Client: The target is a prophage protein from Enterobacteriaceae, with this sequence: MTLKIFLLLIVKMGGVMRDDRFNSLKQEFPGVPDDAADALSSMPELIRAAFFLLSTREYKSTGLDVLNIAADYAEYVAEARYRRKFPEDVSHA

The starting antibody Fv is: VH: EVQLVQSGAEVKKPGASVKVSCKASGYTFTSYFMHWVRQAPGQGLEWIGGIVPLVNVPFYRRKFQGRVTMTADTSTSTVYMELSSLRSEDTAVYYCARWSFSGSNAFDYWGQGTLVTVSS VL: DVQVTQSPSSLSASVGDRVTITCRSSQSILSSDGNSYLSWYLHKPGKAPQLLIYEASNRASGVPDRFSGSGSGTDFTLTISSLQPEDFATYYCQQLINGEITFGQGTKVEIK

Predicted structure:
Amino acid sequence: MTLKIFLLLIVKMGGVMRDDRFNSLKQEFPGVPDDAADALSSMPELIRAAFFLLSTREYKSTGLDVLNIAADYAEYVAEARYRRKFPEDVSHA
Amino acid sequence: EVQLVQSGAEVKKPGASVKVSCKASGYTFTSYFMHWVRQAPGQGLEWIGGIVPLVNVPFYRRKFQGRVTMTADTSTSTVYMELSSLRSEDTAVYYCARWSFSGSNAFDYWGQGTLVTVSS
Amino acid sequence: DVQVTQSPSSLSASVGDRVTITCRSSQSILSSDGNSYLSWYLHKPGKAPQLLIYEASNRASGVPDRFSGSGSGTDFTLTISSLQPEDFATYYCQQLINGEITFGQGTKVEIK
Repeated sequence: MTLKIFLLLIVKMGGVMRDDRFNSLKQEFPGVPDDAADALSSMPELIRAAFFLLSTREYKSTGLDVLNIAADYAEYVAEARYRRKFPEDVSHA
Repeated sequence: EVQLVQSGAEVKKPGASVKVSCKASGYTFTSYFMHWVRQAPGQGLEWIGGIVPLVNVPFYRRKFQGRVTMTADTSTSTVYMELSSLRSEDTAVYYCARWSFSGSNAFDYWGQGTLVTVSS
Repeated sequence: DVQVTQSPSSLSASVGDRVTITCRSSQSILSSDGNSYLSWYLHKPGKAPQLLIYEASNRASGVPDRFSGSGSGTDFTLTISSLQPEDFATYYCQQLINGEITFGQGTKVEIK
């Protein structure tokens, strides 16, 4: 496993995100649930929304954008959950 | 107890715009699509377009592209549809309708309808 | 656009009759996942439309089992096995294919 792949796996576990990236993601999802249970209820519909748009003639690029947003939402929720479980780690940033 | 409550009837002159609201309750607003469907007098149902409320991303039937704008406000669980450059053939009852991918892949809940009358 | 046509446009029937309404698409609406995304709705004047059948054959929650749907590809059928007084309405099919949503022109079911 290369170092780059290992670092990518660590980022996906949560707890390694910089505050400026977390705040940027938080602003992308105003008023949107940030707990894992609510996110899991929304994620399938976002993904199926993207597939619906990808099947159109006019909105294929919008479908790709919705997929990227779904990825950002998953990262946001993972980091928000981590910061609630380990608040002392955030204070050292 | 999913509810979609629409704004009241509108009377407009040709060339004006109309904005119809649809307030959702009883479910997780950001987990579903919202669409708009209309019915002109004596006619069938006609799909206008829809929106992904979580990300405020609209998509429109080609016929309406350039005249319709759809937006979502997640803080109030409300979707809006604005139709511009109104003509007499835009006279119709306008419905918001929820689209469910995980349940039905269909319009499973509908608003009560909003009559828009365009008269010269 | 993929078009969908209902037949008949109207019919007269009595309470207790078996009613069959057909919906035909101009091309196959069978999706790559093996589903035909065709729905049936009931619509009464002054009321919101009501979902009856989704994905060709599945009854929506709370819909009586006298309503059934069948078909795949291009030809679809809504059957009401024993018509009730509340079933006098206009029925619409709706298809979804390649991100396009279209409705049939409707079938009005009237009391005989």

Consultant: Every structure and outcome here is a computational prediction, with no experimental confirmation.

Client: The first trial is H:L54I, numbering each chain sequentially, with H: for heavy, L: for light and no prefix for the target. The start has no reliable pose, so the leucine's contacts are unknown. Would the variant bind more weakly or more strongly?

Consultant: Probably neither; the two are predicted to be roughly equal. The variant cannot be placed reliably either, so contacts explain nothing here. The start remains the working design.

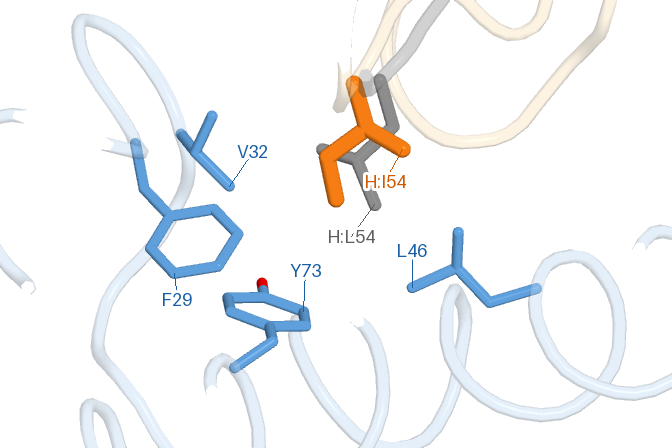
H:L54I is shown with target F29, V32, L46 and Y73, with the old side chain gray, the new one orange and target residues blue. Dashes in these pictures mark polar contacts in a single prediction; only those that persist from model to model count as bonds in the text.

Client: Again with no known contacts to go on, would H:S31R plus H:V57T tighten or loosen the grip on the target?

Consultant: Loosen it, by the prediction. The pose stays uncertain, and neither mutation can be blamed individually. Both are dropped.

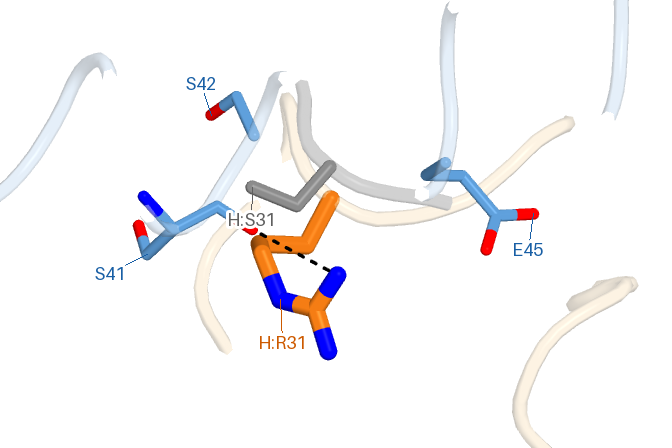
H:S31R is shown with target S41, S42 and E45.

Client: Next come H:V52L and H:F59V together, whose original residues also lack known partners. Is the effect on affinity positive, negative or null?

Consultant: Positive, as modelled, and this becomes the working design. A credible pose appears, with H:L52 against target V66 and H:V59 against F52 and Y59. The longer leucine may reach a hydrophobic surface while the smaller valine may relieve crowding, but their contributions cannot be separated.

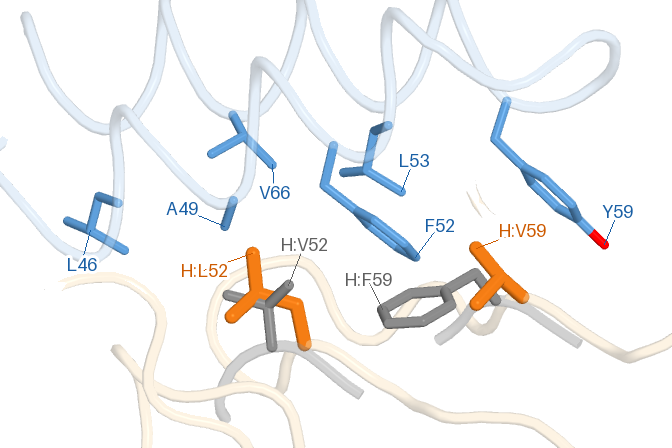
H:V52L and H:F59V are shown with target L46, A49, F52, L53, Y59 and V66.

Client: H:Y32 rests against target E45. Does the H:Y32H variant bind more tightly than the working design?

Consultant: No, predicted binding is essentially unchanged. Histidine also lies against E45, suggesting that either ring can supply this contact. The tyrosine stays.

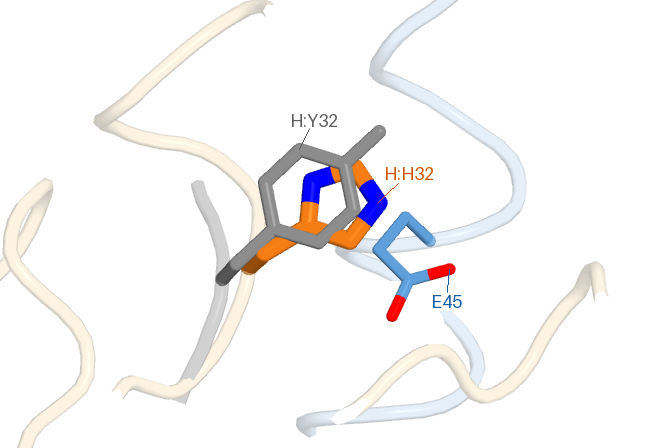
H:Y32H is shown with target E45.

Client: H:F101 makes a backbone hydrogen bond to target E45 and sits against R48, A49 and F52. Does H:F101R hold the target more tightly?

Consultant: No, far less tightly in the prediction, and no dependable pose remains. Arginine probably suits the nonpolar surface of A49 and F52 poorly, and it would bring positive charge near R48. The phenylalanine stays.

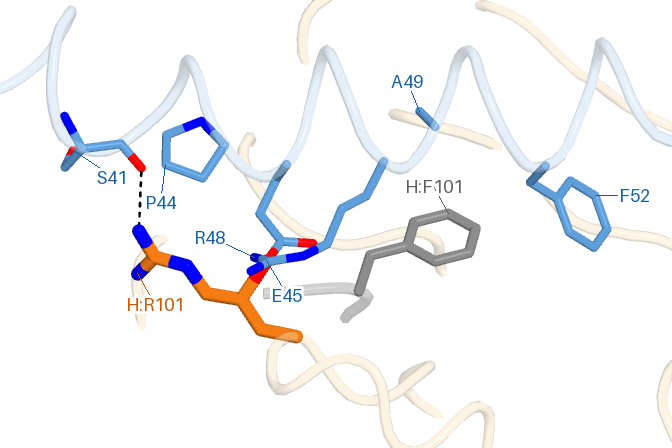
H:F101R is shown with target S41, P44, E45, R48, A49 and F52.

Client: H:T28 touches target P33, while H:F33 lies against A49, F52 and L53. Should I expect H:T28F with H:F33V to leave binding intact or change it?

Consultant: Expect a change for the worse, so neither is kept. Neither new side chain holds a steady contact with the target. Valine may be too short to reach the hydrophobic patch, and phenylalanine may fit poorly beside P33, but this trial cannot divide the blame.

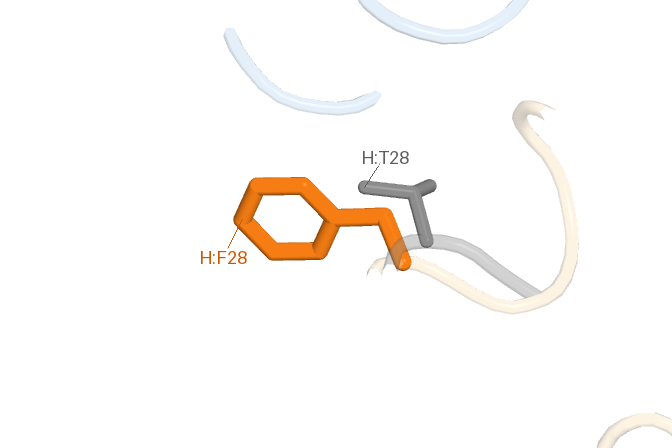
H:T28F is shown with the old binder laid onto the new pose, with no target residue close enough to draw.

Client: In the light chain, L:G99 only grazes target F52, S55 and T56. Would L:G99I bind more weakly or more strongly?

Consultant: Probably neither; the computed result is about equal. Isoleucine settles against F52, T56 and Y59, yet the added contact brings no clear benefit. Losing glycine's backbone freedom might offset it. The working design keeps glycine.

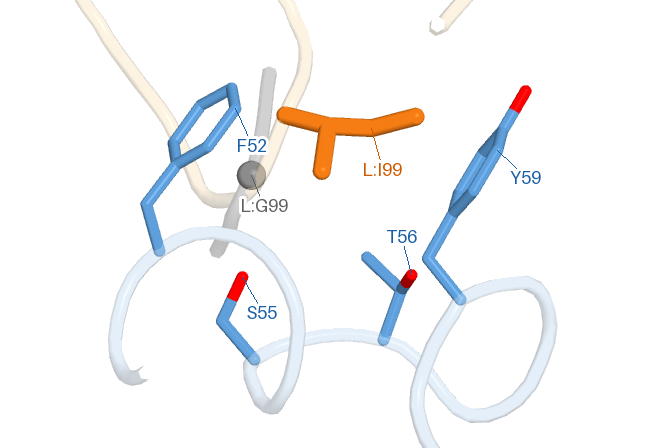
L:G99I is shown with target F52, S55, T56 and Y59.

Client: H:F33 covers target A49, F52 and L53, and H:S100 just brushes E45. Would H:F33L with H:S100N tighten or loosen the grip?

Consultant: Loosen it greatly, the prediction says, and the binder can no longer be placed with confidence. Leucine lacks the ring's broad face, and asparagine might crowd CDR-H3 near E45. Either or both could be responsible, and both are dropped.

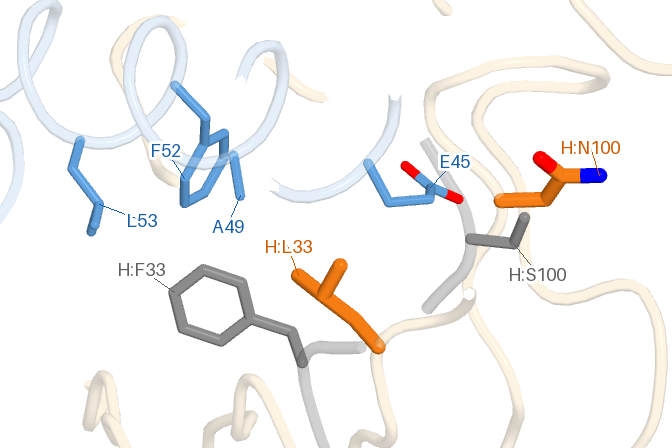
H:F33L and H:S100N are shown with target E45, A49, F52 and L53.

Client: Back to H:T28, which touches target P33. Is the effect of H:T28I on affinity positive, negative or null?

Consultant: The predicted effect is positive, and H:T28I joins the working design. Isoleucine keeps the P33 contact and also reaches D38. It branches like threonine but is larger and nonpolar, so it plausibly covers more of this edge of the site with a similar shape.

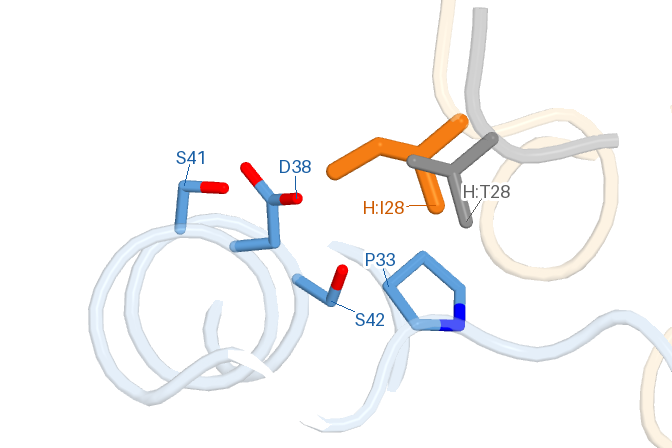
H:T28I is shown with target P33, D38, S41 and S42.

Client: H:F33 still lies against target A49, F52 and L53. With H:F33S alone, does the binder bind more tightly than the new working design?

Consultant: No; modelled binding is weaker, so the phenylalanine stays. Serine gives up that packing and makes a backbone hydrogen bond to E45. Nearby, H:T30 gains a hydrogen bond to S42, and H:S31 bonds to the side chain and backbone of S41. Meanwhile H:S31 loses its packing against S42 and L46, and H:I28 leaves P33. The new polar contacts apparently cannot replace the hydrophobic surface that the ring buries.

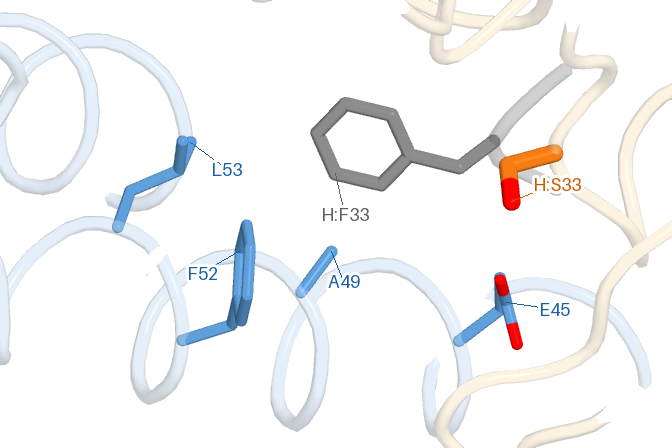
H:F33S is shown with target E45, A49, F52 and L53.

Client: H:L52 now nestles against target L46 and V66. Does the H:L52T variant bind more tightly?

Consultant: No, it is predicted to bind much less tightly, and it has no trustworthy pose. Threonine is shorter and partly polar, so it probably cannot bridge these hydrophobic residues. That fits the uncertain poses of the earlier designs with the similarly short valine here. Leucine is retained.

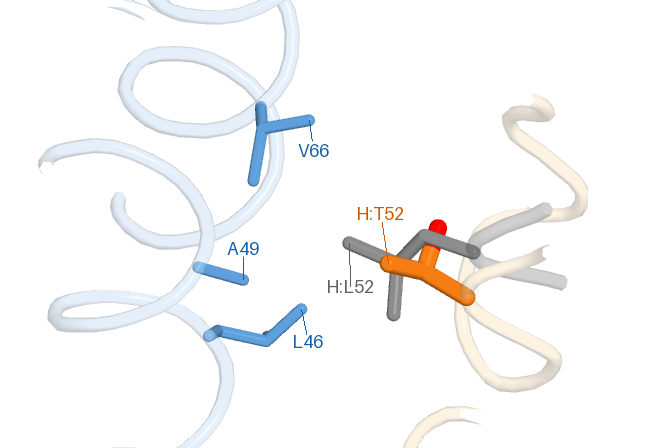
H:L52T is shown with target L46, A49 and V66.

Client: H:S102 hydrogen-bonds to target E45 through both backbone and side chain. Should I expect H:S102A to leave binding intact or change it?

Consultant: Expect it to stay intact. Alanine loses the hydroxyl's bond but keeps the backbone one and rests against E45, which suggests that the hydroxyl is dispensable. With no clear gain, serine stays.

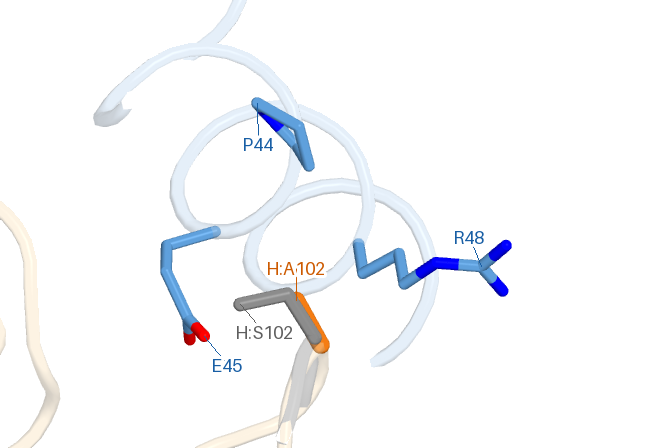
H:S102A is shown with target P44, E45 and R48.

Client: This trial pairs H:F101R with L:N98T. H:F101 contacts target E45, R48, A49 and F52 and has its backbone bond to E45, while L:N98 skims S55 and T56. Would the variant bind more weakly or more strongly?

Consultant: Far more weakly, according to the prediction, and the pose again becomes unreliable. H:F101R causes a similar loss by itself in the earlier trial, so it is the likely cause. L:N98T does not rescue it, and its own effect is unknown. Neither is kept.

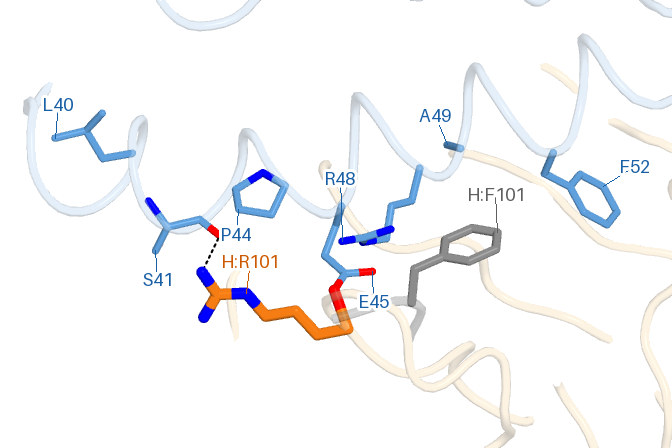
H:F101R is shown with target L40, S41, P44, E45, R48, A49 and F52.

Client: H:V55 leans on target V66 and I69. Would H:V55N tighten or loosen the grip?

Consultant: Tighten it, as computed, so H:V55N enters the working design. Asparagine touches only I69. Elsewhere H:L54 gains contact with Y73 and H:S102 with P44, while H:I28 loses P33 and H:V57 loses T62. These exchanges do not clearly explain the gain. Asparagine often suits tight turns better than valine, so it may let CDR-H2 sit more comfortably.

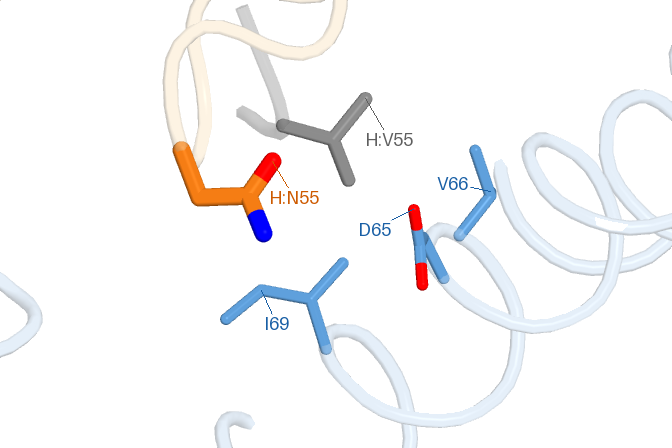
H:V55N is shown with target D65, V66 and I69.

Client: H:L54 now sits among target F29, V32, L46, I69 and Y73. Does H:L54V bind more tightly than the working design?

Consultant: No; predicted binding is far weaker, and leucine stays. Valine reaches only F29 and I69, and H:S102 loses its packing against E45. The shorter side chain probably underfills this hydrophobic pocket. Isoleucine, neutral in the first trial, matches leucine's size, though that comparison involves designs with no reliable pose.

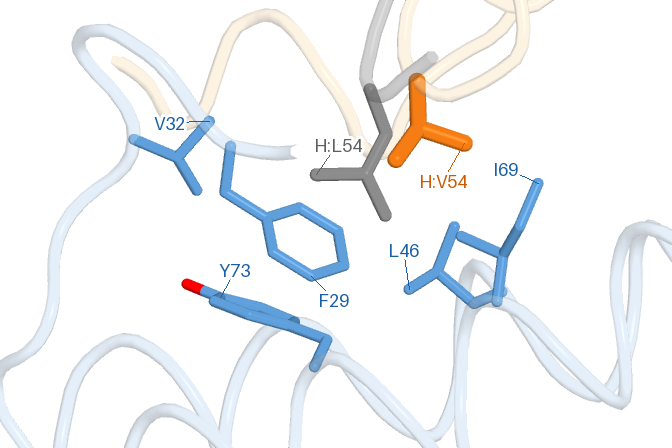
H:L54V is shown with target F29, V32, L46, I69 and Y73.

Client: Which design ranks best overall?

Consultant: The one carrying H:T28I, H:V52L, H:V55N and H:F59V. It ranks far above the start, and its predicted interface is moderately confident. Its sequence is: VH: EVQLVQSGAEVKKPGASVKVSCKASGYIFTSYFMHWVRQAPGQGLEWIGGILPLNNVPVYRRKFQGRVTMTADTSTSTVYMELSSLRSEDTAVYYCARWSFSGSNAFDYWGQGTLVTVSS VL: DVQVTQSPSSLSASVGDRVTITCRSSQSILSSDGNSYLSWYLHKPGKAPQLLIYEASNRASGVPDRFSGSGSGTDFTLTISSLQPEDFATYYCQQLINGEITFGQGTKVEIK

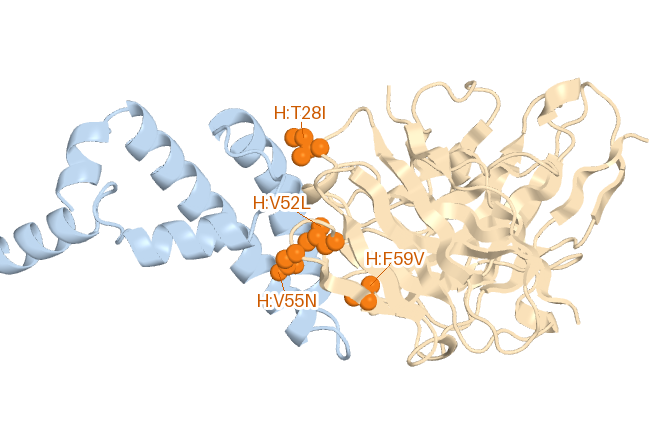
The whole final complex is shown with the target pale blue, the binder pale orange and the side chains that differ from the start as orange spheres.

Client: What does this target want from a binder?

Consultant: The predictions favor hydrophobic side chains large enough to cover its mostly helical surface, supplied mainly by the heavy chain. In CDR-H2, that means leucine at H:52 against L46 and V66, and leucine at H:54 in the pocket lined by F29, V32, L46, I69 and Y73. Phenylalanine is favored at H:33, against A49, L53 and V66 in the final design, and at H:101, against R48, A49 and F52. The backbones of H:F101 and H:S102 hydrogen-bond to E45.

Around that core, the predictions favor isoleucine at H:28 and asparagine at H:55, while valine at H:59 is supported only together with H:V52L. H:R62 forms a salt bridge with E58, H:T74 bonds to the backbone of P30, and L:L96 touches F52, but no trial tests their importance. H:32, H:102 and L:99 each tolerate the one substitution tried.

The changes to avoid, on these predictions, are shorter side chains at H:52 or H:54, a small polar one at H:33, and arginine at H:101. Extra hydrogen bonds nearby should not be expected to make up for lost hydrophobic packing.